The target is a bacterial TY-Chap central domain-containing protein.

Target sequence: MFEHEIQEETFHKVREYLNDLFEEPPYHDPETHHFYVRYGTTVLEISVEPYGPDEAIVSVMSYCVQDVELEEDLMVGLLELNHQISCGSFSLVGNDIFLSHALFGRSLEARDLLRSITSVASLADDYDDRIVARFGGQTALEKIQDTGGRRRRQAVGETVADE

Starting binder: MELSENLTLPKARRLMGIFLREFGPPDEIANVAIDQFNQWAKGEISEGEMYANIAKDVATDDPQLQKDFAEFDELLREFVEYLKSNL

All structures and binding changes here come from a model's predictions for each variant, not from measurements.

Round 1 tests F19N in the binder's helix 1, where the phenylalanine rests against target I144. The mutation is predicted to weaken binding and is dropped. The model cannot place this variant reliably, so there are no new contacts to read, but a small polar amide is probably a poor substitute for a ring covering a hydrophobic side chain.

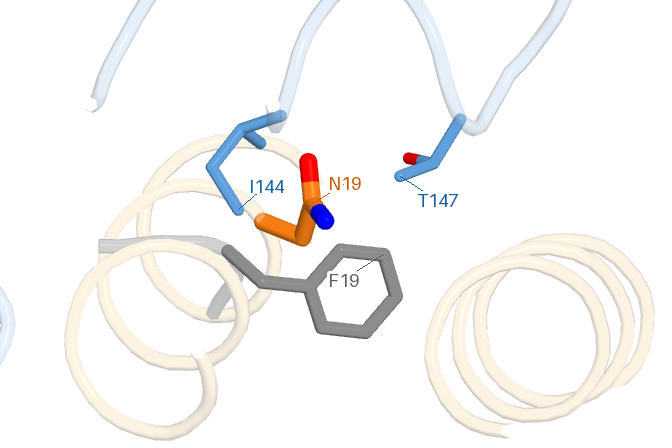
F19N laid onto the earlier design's pose, with the old side chain gray, the new one orange, and target I144 and T147 blue. These views use one predicted model apiece and draw its polar contacts as dashes; only those that persist from model to model count as bonds in the text.

Round 2 makes I34Y in helix 2, replacing an isoleucine that touches target D29. The change is predicted to be neutral, and I34 stays. The variant's pose is uncertain, so this is weak evidence that a tyrosine fits here.

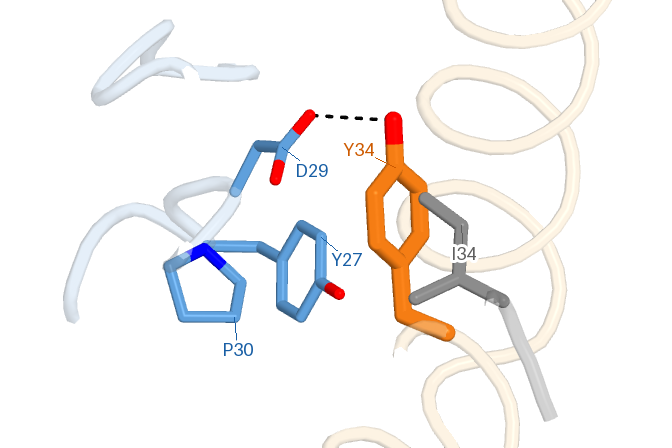
I34Y shown with target Y27, D29 and P30.

In round 3, E71I changes a helix 4 glutamate that has no consistent contact with the target. Predicted binding is about the same, and the mutation is not kept. The isoleucine finds no stable partner either, which probably explains why removing the charge matters so little.

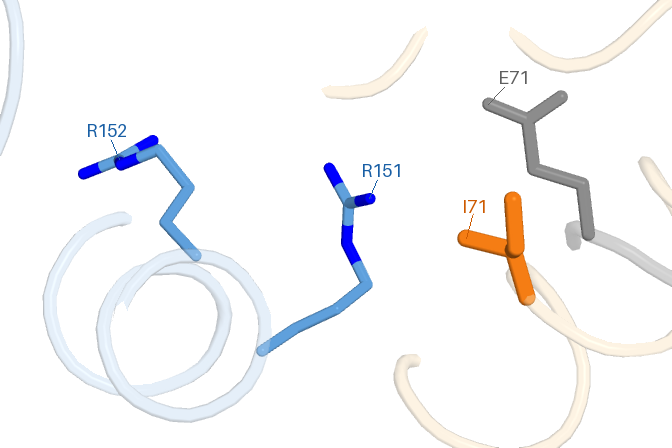
E71I shown with target R151 and R152.

Round 4 tries K11Y in helix 1. The lysine lies against target Y63 and Q66 and forms salt bridges with target D67 and D96. The variant underperforms the starting design in silico, so K11 stays. No dependable pose emerges, but a likely cost is the loss of a positive charge beside acidic target residues.

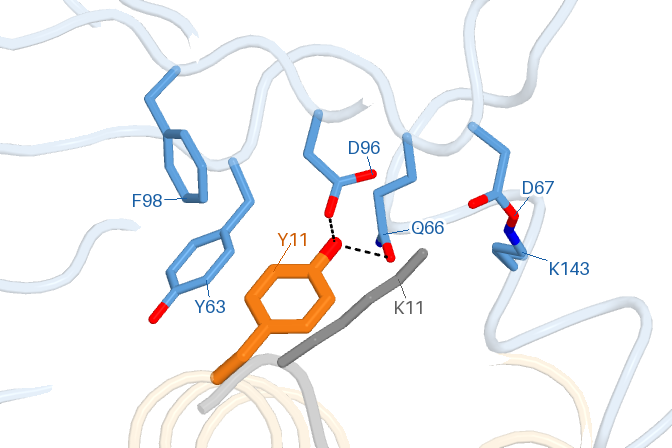
K11Y among target Y63, Q66, D67, D96, F98 and K143.

Round 5 is L20K, at a helix 1 leucine that leans on target Y27. It is predicted to be deleterious and is set aside. The model does not settle on a binding position, so the reason is a guess: leucine's branched hydrocarbon may suit the aromatic ring better than a flexible, charged lysine.

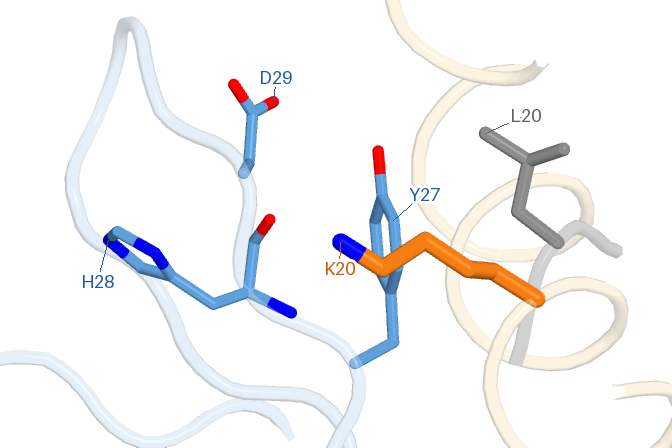
L20K laid onto the earlier design's pose, with target Y27, H28 and D29.

Round 6 brings R21A, also in helix 1. The arginine makes a salt bridge with target E24, hydrogen bonds to the backbone of target P25, and touches target Y27, Y36, V37 and V43. The mutation is predicted to strengthen binding, making this the best design so far. Alanine keeps only the contacts with target Y36 and V43, while binder E22 gains one with target Q145. This largely hydrophobic spot may favor a small residue, with arginine costing more to accommodate than its polar bonds repay.

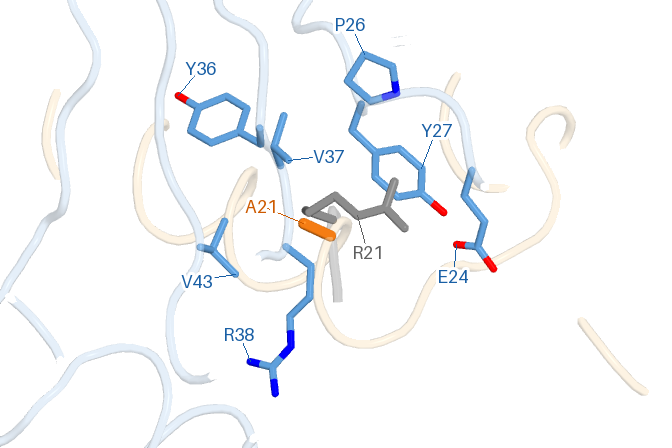
R21A with target E24, Y27, Y36, V37, R38 and V43.

Round 7 adds G24F to the R21A design, at a loop glycine with no regular target partner. The result is neutral in silico, and glycine is retained. The new ring reaches target P25, but binder N38 loses a hydrogen bond to target E31, so gain and loss may cancel.

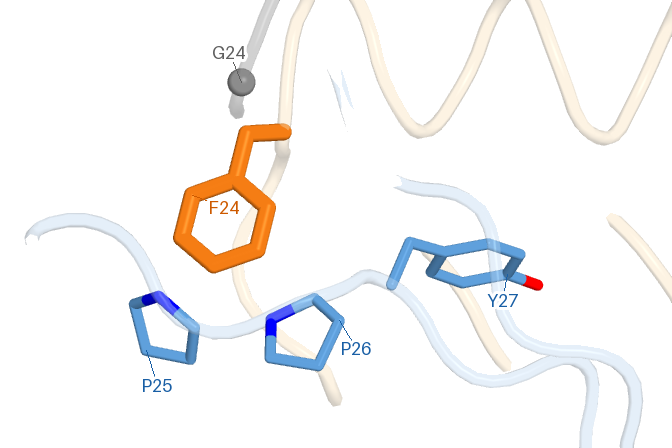
G24F beside target P25, P26 and Y27.

Round 8 tests D27H in helix 2, where the aspartate makes no lasting contact with the target. It outperforms the best design so far by a wide margin in silico and is carried forward with R21A. The histidine hydrogen bonds to the backbone of target P25 and P26 and sits against target P25 and Y27. Binder P25 also meets target Y27, and binder N38 engages target D29 and E31, although some contacts go, including binder K11's salt bridge to target D67. A ring that both packs and hydrogen bonds plausibly anchors helix 2, and removing a negative charge near this acidic stretch may help too.

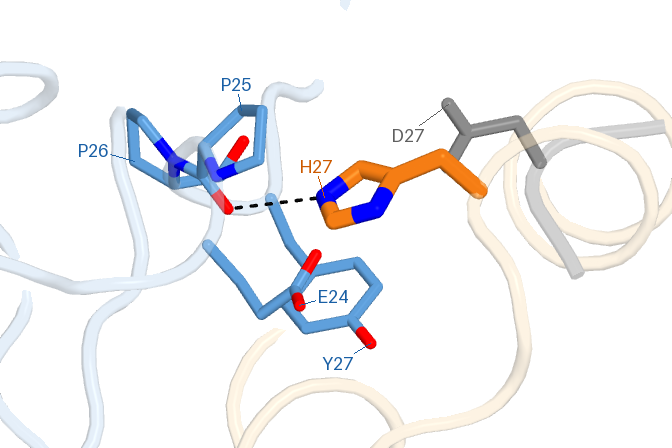
D27H with target E24, P25, P26 and Y27.

In round 9, R13Q replaces a helix 1 arginine that lies along target E31 and forms a salt bridge with it. The mutation is predicted to be beneficial and joins R21A/D27H. Glutamine hydrogen bonds to target E31 and touches target T32, and binder K42 now rests against target E31. The shorter side chain may keep a useful polar link while making room for that lysine.

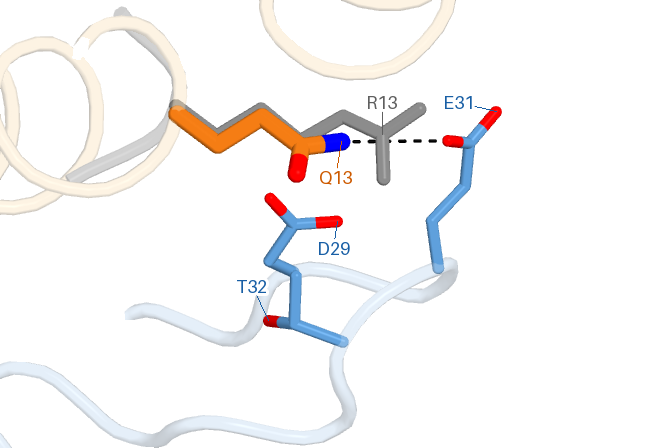
R13Q with target D29, E31 and T32.

Round 10 makes Y82S in helix 4. The tyrosine hydrogen bonds to target Q66 and contacts target K143. Predicted binding hardly moves, so Y82 remains. Serine bonds to the backbone of target K143 instead, and binder E22 picks up target R152, which may offset the missing ring.

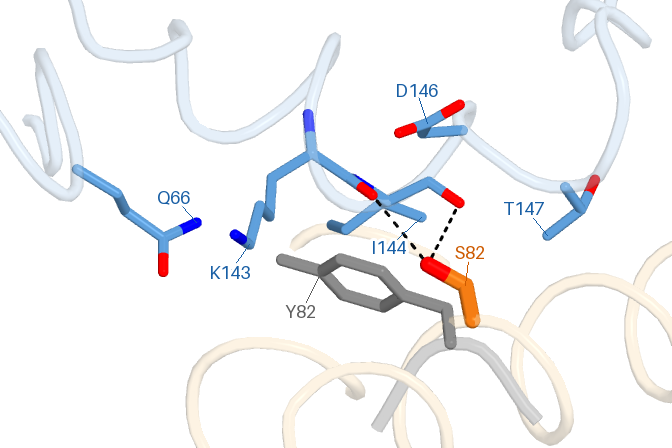
Y82S with target Q66, K143, I144, D146 and T147.

Round 11 tries E22G in helix 1, removing a glutamate that forms a salt bridge with target R38, touches target L141 and Q145, and hydrogen bonds to the latter. The change is predicted to be neutral and is not adopted. Glycine hydrogen bonds to target R38 through its backbone, while binder I18 loses target Y36 and binder F23 loses target I144. The contacts do not explain why these losses cost so little.

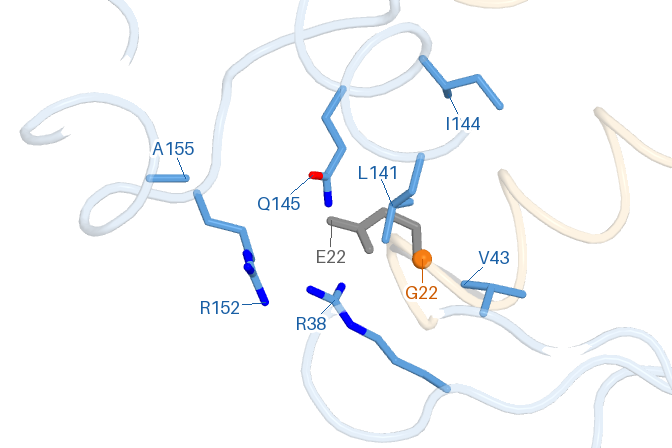
E22G with target R38, V43, L141, I144 and Q145.

Round 12 is A21Q, at the alanine sitting against target Y36 and V43. It is predicted to weaken binding, and alanine stays. Glutamine keeps both partners and adds target Y27, V37 and R38. Among the shifts elsewhere, binder Q13 loses its hydrogen bond to target E31 and binder I18 parts from target Y36. Both glutamine and arginine touch more of the target than alanine yet rank below it, suggesting that bulk here disturbs how helix 1 seats.

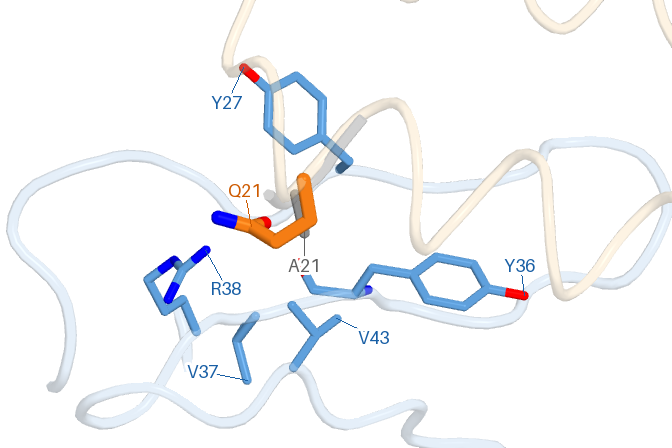
A21Q with target Y27, Y36, V37, R38 and V43.

Round 13 tests H27F. In the best design so far, this histidine contacts target P25 and Y27 and hydrogen bonds to that proline's backbone. The variant underperforms in silico, so H27 is kept. Phenylalanine touches target E24, P25 and Y27, but its side chain cannot make the hydrogen bond. Histidine's advantage therefore seems to involve its polar nitrogens as well as its flat shape.

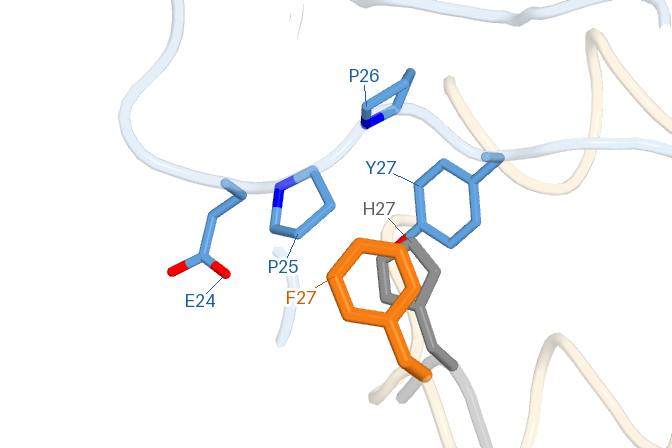
H27F with target E24, P25, P26 and Y27.

In round 14, E78Y changes a helix 4 glutamate that only grazes target T147 and G148. Computed binding is essentially unchanged, and the mutation is left out. Tyrosine makes fuller contact with both residues, but covering this patch apparently adds little.

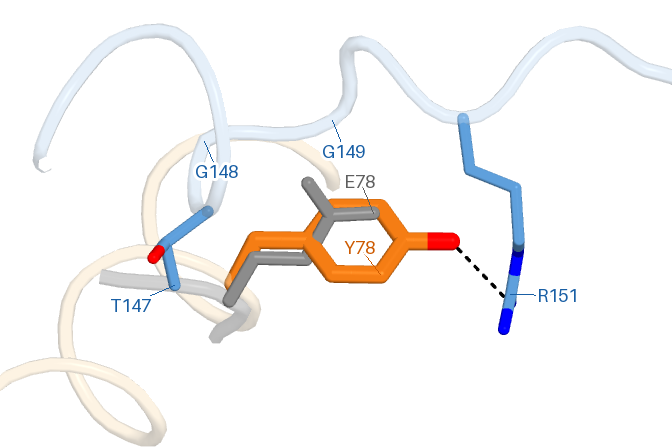
E78Y with target T147, G148, G149 and R151.

Round 15 tries I34V, shortening the helix 2 side chain that meets target D29. It is predicted to be neutral, so isoleucine stays. Valine touches target D29 and P30, and a slightly smaller branched residue seems to do the same job.

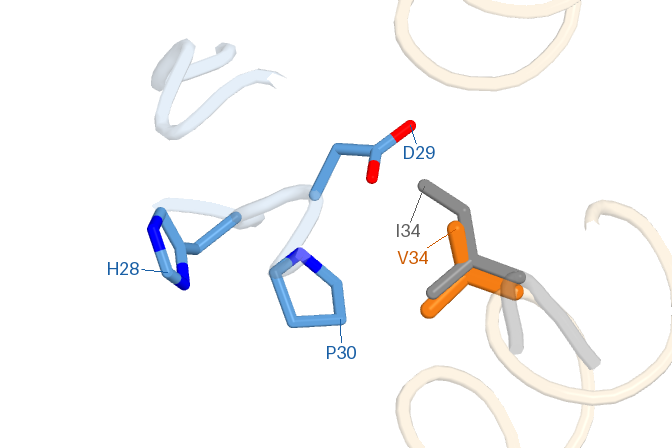
I34V with target H28, D29 and P30.

Round 16 makes E22M, replacing the glutamate that pairs with target R38, contacts target L141 and hydrogen bonds to target Q145. The variant is about level with the best design so far in silico and is not kept. Methionine lies against target L141, I144 and Q145, and its backbone hydrogen bonds to target R38. Since glycine is also tolerated, the salt bridge appears dispensable.

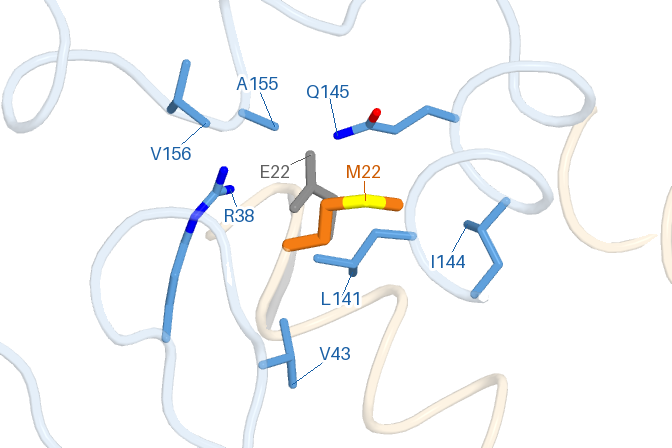
E22M with target R38, V43, L141, I144 and Q145.

The top-ranked design overall is R13Q/R21A/D27H, which is predicted to bind far better than the start and has a confidently modelled interface.

Final binder: MELSENLTLPKAQRLMGIFLAEFGPPHEIANVAIDQFNQWAKGEISEGEMYANIAKDVATDDPQLQKDFAEFDELLREFVEYLKSNL

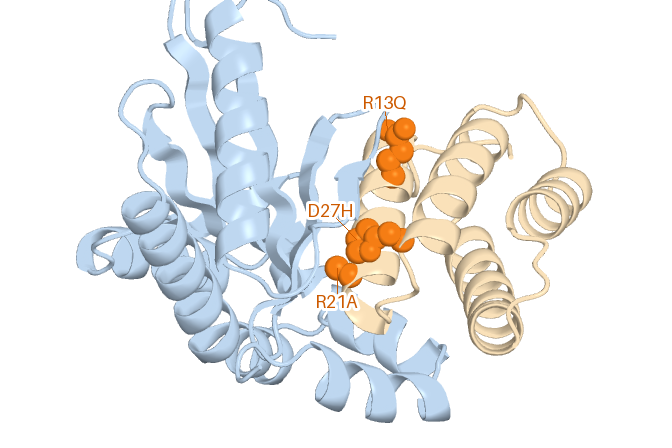
The whole final complex, with the target pale blue, the binder pale orange, and the side chains changed by R13Q/R21A/D27H as orange spheres.

For this target, the predictions favor a binder whose helix 1 presents a hydrophobic face edged with positive charges. Binder L15, I18, F19, L20 and F23 together cover target Y27, Y36, V43, Y63 and I144, while binder K11 and R14 pair with target D96 and E45, respectively. Mutations support lysine at 11 and hydrophobic residues at 19 and 20; the other roles rest on the modelled structure alone. On the same helix, position 21 does best with a small alanine against target Y36 and V43, and position 13 prefers glutamine to arginine beside target E31.

On helix 2, the largest predicted gain comes from histidine at binder position 27, which combines ring packing with a hydrogen bond to the target backbone at P25. Binder N38 and K42 add polar links to target D29 and E31. Binder positions 22, 24, 34, 71, 78 and 82 respond little to the substitutions tried.

The predictions argue against tyrosine at binder position 11, polar or charged replacements at 19 and 20, long side chains at 21, and an acidic or purely hydrophobic residue at 27. They also caution against judging a side chain by how much it touches, since alanine at 21 outranks residues that reach more of the target.